The target is an actinomycete protein with an integration host factor-like helix-two turn-helix domain: MALPVLTPEQRAEALEKAGVARKARGELLAAVKAGELTVSDVLAKAETDEVAKKTKVSALVKALPGVGPVKAAQILEELSIAETRRIGGLGTNQRHALLGIIA

The starting binder is an antibody Fv: VH: EVQLVQSGAEVKKPGASVKVSCKASGYTFTDYGHHWVRQAPGQGLEWIGGIVPRFDLAFYRRKFQGRVTMTADTSTSTVYMELSSLRSEDTAVYYCARSDKSIPRKLDYWGQGTLVTVSS VL: DVQVTQSPSSLSASVGDRVTITCRSSQSLSLNDGYNLLSWYLHKPGKAPQLLIYEGSNRASGVPDRFSGSGSGTDFTLTISSLQPEDFATYYCQQNKGTRTTFGQGTKVEIK

In silico complex, binder last:
């Protein structure tokens, strides 16, 4: 089956939802970078929040102070977490390991 | 046998800095986080900060940010805490402690403590 | 930052007594999978603190069965089912949420 063709109204609504989600994710990651939210705060939020669930683990780790792309890649490799993995897709052991490695 | 051995007692004047060491043995140093916790006379335990040596990351309690620096020397399996601009309220016993990377902030082994006295 | 407050601040008890200490957090310390970001420690003067309970209810290695932890969300309890002479100490809870862990103010357990 090919992808369904959206009406102009359906496309406009989809674009608006994507924009709201993108803004919310940016605000989430900015709060982590500012030290206003911790990794455990984001993991708890992801239990019910779709924006947090769909955020990449790599983006979360890179938002931590002192963690650039190289360190983030090292952390994910050590935890056996794929670069494409989203927070909502973490197993229990991976979630707890992520909390432990940042002390 | 897991051991954390800290440097000896220090006496400092207000305004000075102190650097306390904590040498680890009996485990793979880079597999664990290390934390510093202090107790002032008549007070409870106060977490200062922690370090993750494998990734050279340190995290500090907000009240110490700007005055504390934590470093690790993986070649000697030693962590350091330096606290600057000392004042009488910083008089305390300072402990280092180990945390497991798999269980967050589980401080399972502790050093013997280092008394830092700040007096004029 | 997450704050934790213990109750009582001190208590007097006899050997054999059941002792209950509570820890209340300003934010939930629980994840939906039952993971609790709270630990308990024992501290005696002149000695390093000792881990008793981690993850809310798990006893650390070598900790006797008389120590138990319970609770979830914002309210946690340490129970000593039958107090022994070596248990007279100050007890601390520790919230393990995020990178900025904090300790409660402590509960001193004294001999009656």
């Amino acid at each position: 089956m090919a992808l369904p063709v959206l009406t102009p109204e359906q496309r406009a609504e989809a674009l608006e939802k994507a924009g709201v989600a993108r803004k919310a994710r940016g605000e989430l990651l900015a709060a982590v970078k500012a030290g206003e939210l911790t990794v455990s705060d984001v993991l708890a939020k992801a239990e019910t929040d779709e924006v947090a669930k769909k955020t990449k683990v790599s983006a979360l780790v890179k938002a931590l102070p002192g963690v650039g792309p190289v360190k983030a890649a090292q952390i994910l490799e050590e935890l056996s977490i794929a670069e494409t993995r989203r927070i909502g897709g973490l197993g229990t052991n991976q979630r707890h390991a992520l909390l432990g490695i940042i002390a | 046998e897991v051991q954390l051995v800290q440097s000896g007692a220090e006496v400092k004047k207000p305004g000075a800095s102190v650097k306390v060491s904590c040498k680890a043995s009996g485990y793979t140093f880079t597999d664990y986080g290390h934390h510093w916790v202090r107790q002032a006379p008549g007070q409870g335990l106060e977490w200062i900060g922690g370090i993750v040596p494998r990734f050279d990351l340190a995290f500090y309690r907000r009240k110490f940010q700007g005055r504390v620096t934590m470093t690790a020397d993986t070649s000697t399996s030693t962590v350091y805490m330096e606290l600057s601009s000392l004042r009488s309220e910083d008089t305390a016993v300072y402990y280092c402690a180990r945390s497991d990377k798999s269980i967050p902030r589980k401080l399972d082994y502790w050093g013997q403590g280092t008394l830092v006295t700040v007096s004029s | 930052d997450v704050q934790v407050t213990q109750s009582p601040s001190s208590l007097s008890a006899s050997v054999g007594d059941r002792v209950t200490i509570t820890c209340r957090s300003s934010q939930s310390l629980s994840l939906n999978d039952g993971y609790n970001l709270l630990s308990w420690y024992l501290h005696k003067p002149g000695k390093a603190p000792q881990l008793l309970i981690y993850e809310g209810s798990n006893r650390a290695s070598g900790v006797p069965d008389r120590f138990s932890g319970s609770g979830s969300g914002t309210d946690f309890t340490l129970t000593i089912s039958s107090l022994q002479p070596e248990d007279f100490a100050t007890y601390y809870c520790q919230q393990n949420k995020g990178t900025r862990t904090t300790f409660g103010q402590g509960t001193k357990v004294e001999i009656k």

Binder residues carry the prefix H: (heavy chain) or L: (light chain) and are numbered sequentially along each chain; target residues have no prefix. All structures and binding effects described here are computed, and none is measured.

In the starting model, the heavy chain covers the target's G66–V67 loop, the helix from K71 to E78, and the largely nonpolar C-terminal stretch from L99 to A103. The light chain meets a more polar helical surface that includes D41, E47, R95 and H96. Each round tests a substitution on the best design so far, the incumbent.

## Round 1: H:L57→Y

H:L57, in CDR-H2, rests against G66 and V67. Replacing it with tyrosine brings a predicted loss in complex formation, so leucine stays. The tyrosine cannot be placed reliably; its larger, polar-tipped ring may fit poorly against the loop.

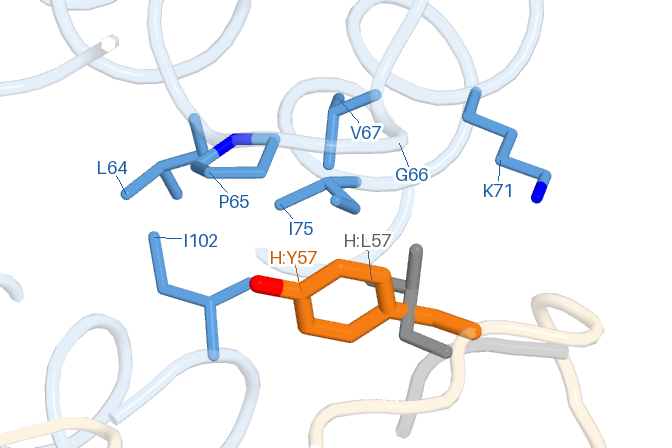
H:L57→Y near G66, V67 and K71, with the old side chain gray, the new one orange and target residues blue. Here and below, any dashes link polar atoms that lie close in one sampled model; some don't hold up in repeat predictions, and the text doesn't count them.

## Round 2: L:D33→S

Serine replaces L:D33, which forms a salt bridge from CDR-L1 to R95. This is best read as a downgrade to modelled binding, and aspartate is retained. No dependable geometry emerges for the serine, but a neutral side chain cannot keep the charge pair, which probably explains the cost.

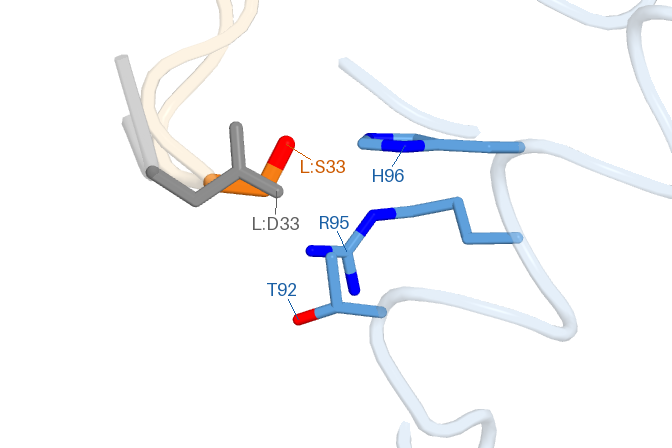
L:D33→S, laid onto the earlier design's pose, with T92, R95 and H96.

## Round 3: H:I103→R

H:I103, in CDR-H3, has no steady contact with the target. Relative to the incumbent, arginine here is predicted to favor complex formation, and it is carried forward. The arginine has no steady partner either, although H:S99 gains a hydrogen bond to the A103 backbone. The benefit may therefore be indirect, perhaps through the conformation of CDR-H3.

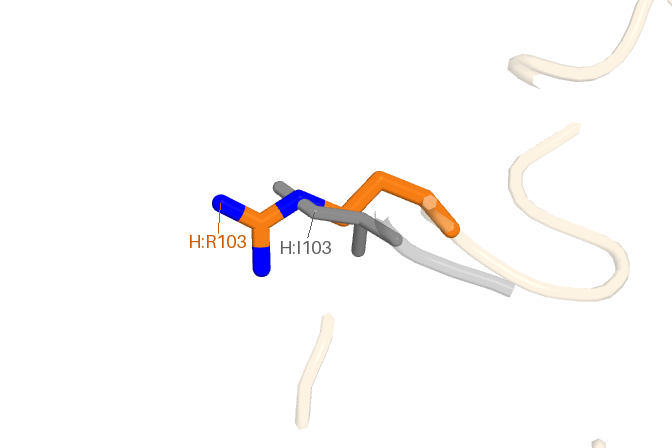
H:I103→R, with no target residue close enough to be drawn.

## Round 4: L:L37→Y

L:L37, in CDR-L1, only grazes S40 and L99. Tyrosine in its place is predicted to weaken binding greatly and is discarded. Its placement is uncertain, but even a position with little target contact may lack room for an aromatic ring.

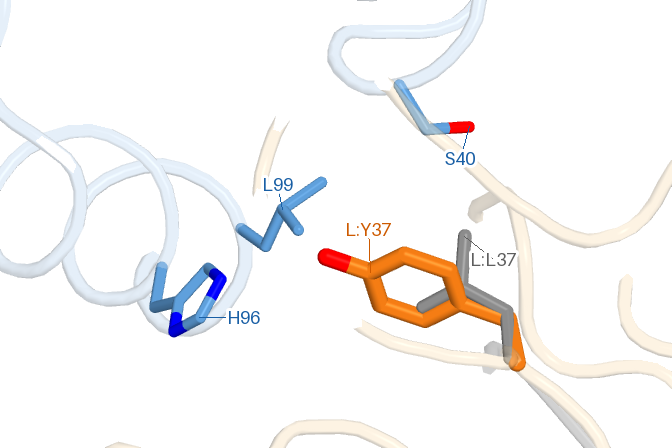
L:L37→Y, laid onto the earlier design's pose, with S40, H96 and L99.

## Round 5: L:R100→K

Lysine replaces L:R100 of CDR-L3, which lies against G35 and hydrogen-bonds to its backbone. The calculation flags a possible affinity loss, so arginine remains. The lysine has no well-defined placement. Since both residues are positive, the reach and hydrogen-bonding geometry of the guanidinium group probably matter beyond charge alone.

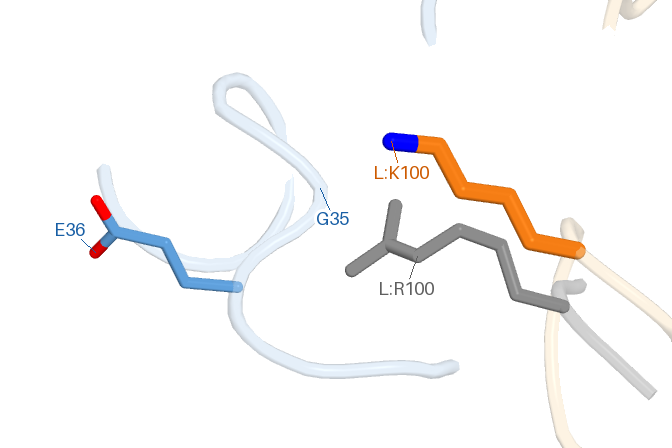
L:R100→K beside G35 and E36.

## Round 6: L:Y35→L

Leucine replaces L:Y35, a CDR-L1 residue that leans on H96 and L99. The resulting binder is predicted to outbind the incumbent and succeeds it. Leucine keeps the H96 contact but gives up L99. A smaller nonpolar side chain may sit more comfortably against this helix, even though it touches less of it.

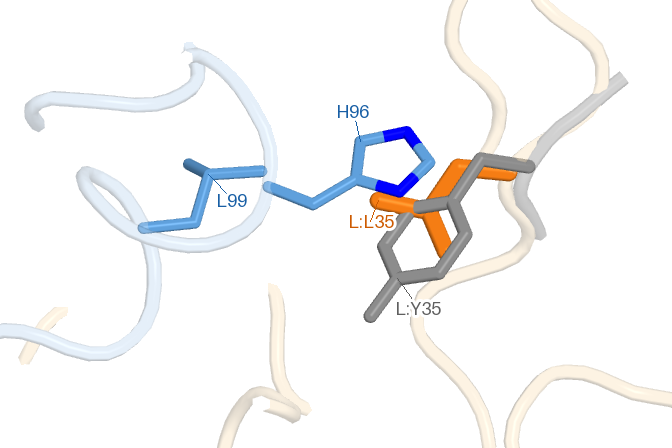
L:Y35→L beside H96 and L99.

## Round 7: L:T99→N

L:T99, in CDR-L3, contacts I102. Changing it to asparagine has essentially no predicted consequence for complex formation, and threonine is kept. Asparagine leaves I102 and just brushes T38, suggesting that this particular contact with I102 contributes little.

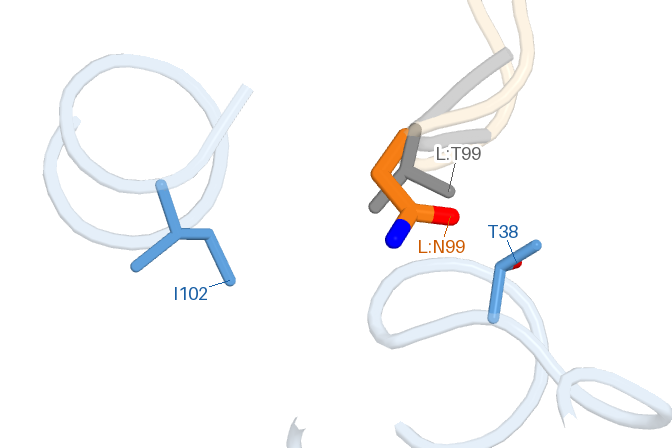
L:T99→N with T38 and I102.

## Round 8: L:L35→Q

Glutamine replaces L:L35, the leucine now resting on H96. This amounts to a large downgrade in expected binding, and leucine stays. The model cannot settle the glutamine's position. A flexible, polar amide is plausibly a poor substitute for a compact hydrophobic surface against the histidine ring.

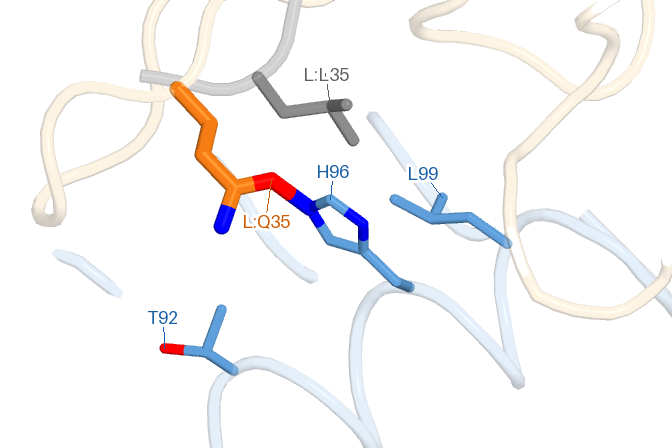
L:L35→Q with T92, H96 and L99.

## Round 9: L:N32→I

L:N32, in CDR-L1, touches E47 and makes a backbone hydrogen bond to it. Compared with the incumbent, the isoleucine variant seems to disfavor complex formation in the model and is dropped. Both E47 interactions persist, and H:P104 gains contact with G100, so the contacts do not explain the loss.

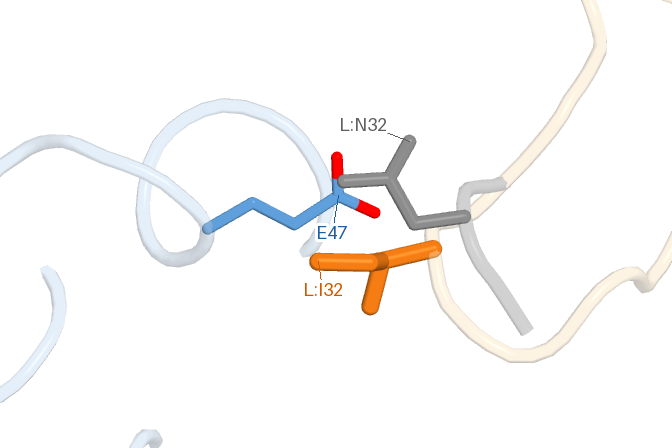
L:N32→I beside E47.

## Round 10: H:K101→S

H:K101, in CDR-H3, forms a salt bridge with E78. Serine here is predicted to leave binding about unchanged, so the incumbent stands. The serine lightly touches A97, G100, I101 and A103, while H:H35 gains contact with A103 and L:K97 a backbone hydrogen bond to T38. Either these gains offset the lost bridge, or the bridge is worth little.

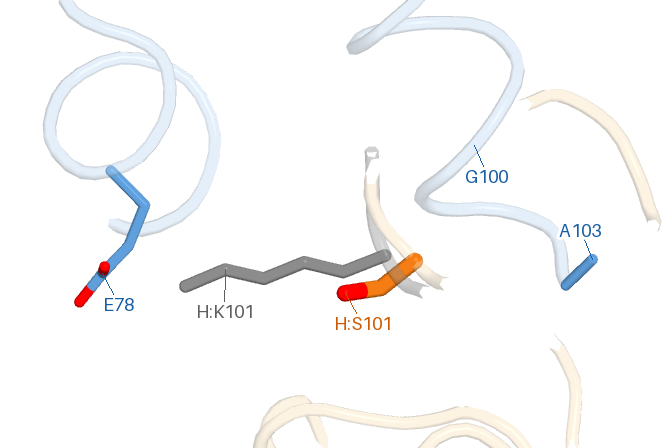
H:K101→S with E78, G100 and A103.

## Round 11: L:L35→I

L:L35, against H96, is exchanged for its isomer isoleucine. The prediction flags a possible large loss of affinity, and leucine is retained. Isoleucine still meets H96, but L:D33 loses its hydrogen bond to that histidine. Branching at the β-carbon puts bulk near the backbone and may shift this part of CDR-L1.

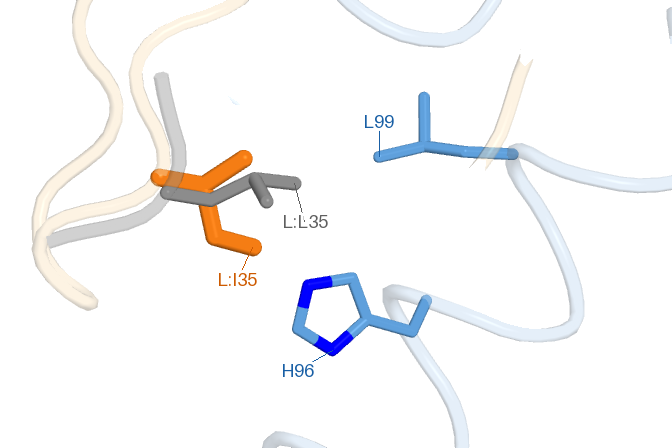
L:L35→I beside H96 and L99.

## Round 12: L:L35→F

Phenylalanine replaces the same leucine at H96. This binder is expected to underperform the incumbent and is set aside. The ring reaches both H96 and L99, as tyrosine does in the starting design; H:P104 gains contact with G100, and H:R62 loses its hydrogen bond to the G35 backbone. Both aromatics trail leucine, suggesting that accommodating a ring costs more than the L99 contact returns.

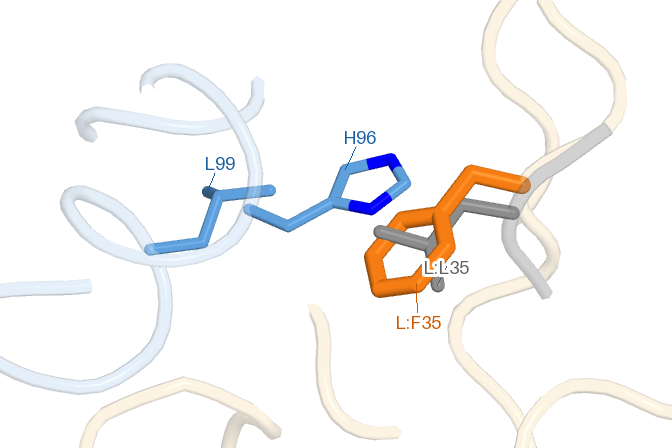
L:L35→F beside H96 and L99.

## Round 13: H:R105→Y

Tyrosine replaces H:R105 of CDR-H3, which lies against I102 and A103. The computed consequence for complex formation is a large gain, and the variant becomes the incumbent.

H:Y105 hydrogen-bonds to the I102 backbone. Elsewhere, H:H35 gains contact with I102, and H:F59 with I101 and A103, while H:R54 loses its close packing against E78 and H:R62 its hydrogen bond to G35. Tyrosine pairs a rigid, mostly nonpolar ring with a hydroxyl, and it may thereby seat the hydrophobic C terminus more snugly against the heavy chain.

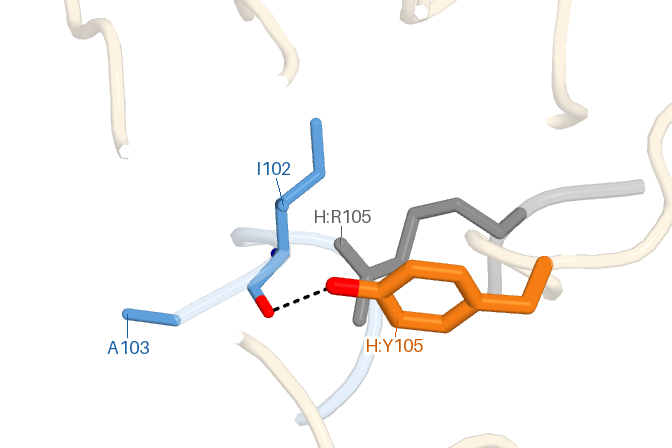
H:R105→Y with I102 and A103.

## Round 14: H:L57→F

H:L57, which now contacts V67 and K71, becomes phenylalanine. This counts as a major downgrade to predicted binding, so leucine stays. The new ring has no reliable placement. Because tyrosine also fares poorly here, aromatic bulk is a likelier cause than the tyrosine hydroxyl.

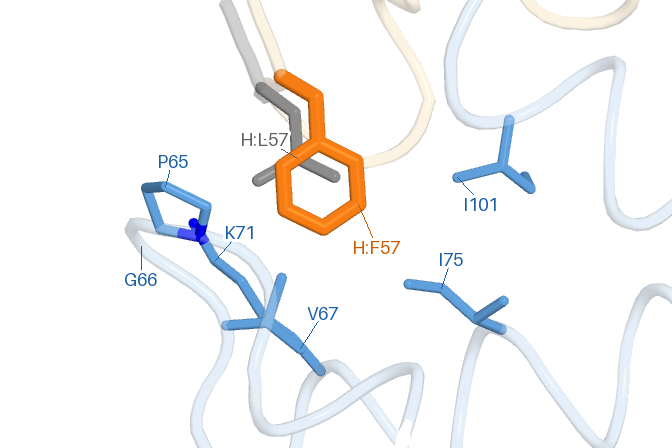
H:L57→F among G66, V67, K71 and I75.

## Round 15: H:P104→Y

H:P104, in CDR-H3, nestles against L99, G100 and I102. Relative to the incumbent, tyrosine here is modelled as strongly disfavoring complex formation and is not adopted. It touches only G100; H:F59 also loses I101, and H:Y105 loses its hydrogen bond to I102. Proline's compact ring and restricted backbone probably hold the loop in the shape these contacts require.

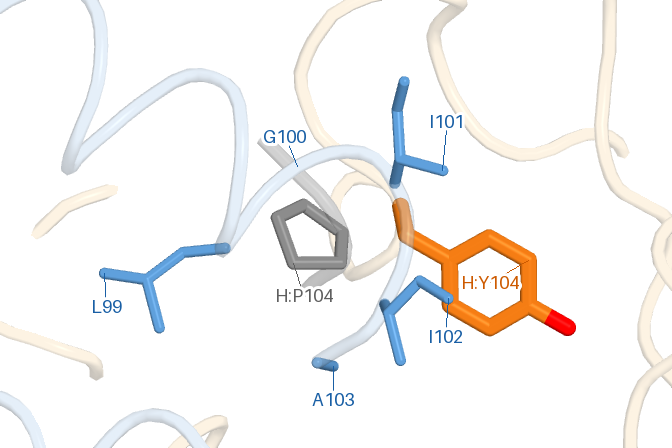
H:P104→Y with the target stretch from L99 to A103.

## Round 16: L:N32→H

Histidine replaces L:N32, which still touches E47 and makes a backbone hydrogen bond to it. The model flags a possible steep fall in affinity, and asparagine remains. Histidine keeps both interactions and adds a hydrogen bond to E47, but H:F59 loses I101 and A103, and H:P104 loses I102. Fitting the larger residue may shift the binder, trading C-terminal packing for a local polar contact.

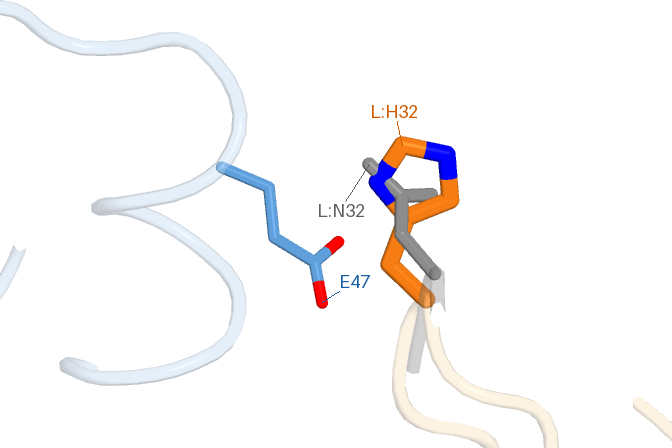
L:N32→H beside E47.

## Round 17: H:F59→R

Arginine replaces H:F59, the CDR-H2 ring that covers I101, I102 and A103. This binder is predicted to fall far short of the incumbent, which is retained. Arginine keeps contact with I102 and hydrogen-bonds to the A103 backbone, and H:R54 regains its packing against E78. However, H:H35 and H:P104 lose I102, and H:Y105 moves its hydrogen bond from I102 to A103, which it now also touches. The new contacts apparently cannot replace the nonpolar enclosure of I102.

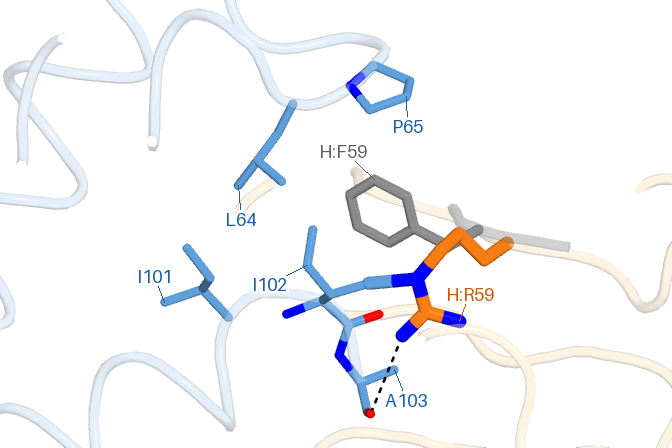
H:F59→R with I101, I102 and A103.

## The resulting design

The best design overall carries H:I103→R/H:R105→Y/L:Y35→L. It is predicted to bind far better than the start, and its interface is modelled with confidence.

Its sequence is: VH: EVQLVQSGAEVKKPGASVKVSCKASGYTFTDYGHHWVRQAPGQGLEWIGGIVPRFDLAFYRRKFQGRVTMTADTSTSTVYMELSSLRSEDTAVYYCARSDKSRPYKLDYWGQGTLVTVSS VL: DVQVTQSPSSLSASVGDRVTITCRSSQSLSLNDGLNLLSWYLHKPGKAPQLLIYEGSNRASGVPDRFSGSGSGTDFTLTISSLQPEDFATYYCQQNKGTRTTFGQGTKVEIK

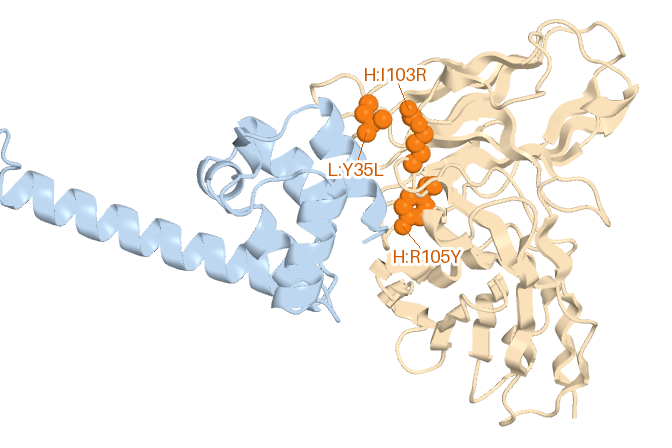
The final complex, with the target pale blue, the binder pale orange and the side chains that differ from the start as orange spheres.

The predictions favor a binder that encloses the target's C terminus, especially I102. H:H35, H:V52, the aromatic H:F59 and the compact H:P104 supply the packing, and tyrosine at H:105 bonds to the target backbone. Arginine is preferred to isoleucine at H:103, apparently for indirect reasons. Alongside, H:F55 lies on Q74, I75 and E78, and H:R54 pairs with E78, although neither is varied here.

On the polar face, the predictions favor aspartate at L:33 for R95 and H96, asparagine at L:32 beside E47, and arginine at L:100, which in the final model touches T38 and joins L:K97 in pairing with D41. Leucine is the preferred residue among those tried at L:35, L:37 and H:57.

The predictions argue against aromatic rings at those leucine positions, a polar or β-branched residue at L:35, bulkier residues at L:32, and substitutions that gain a hydrogen bond at the expense of packing around I102.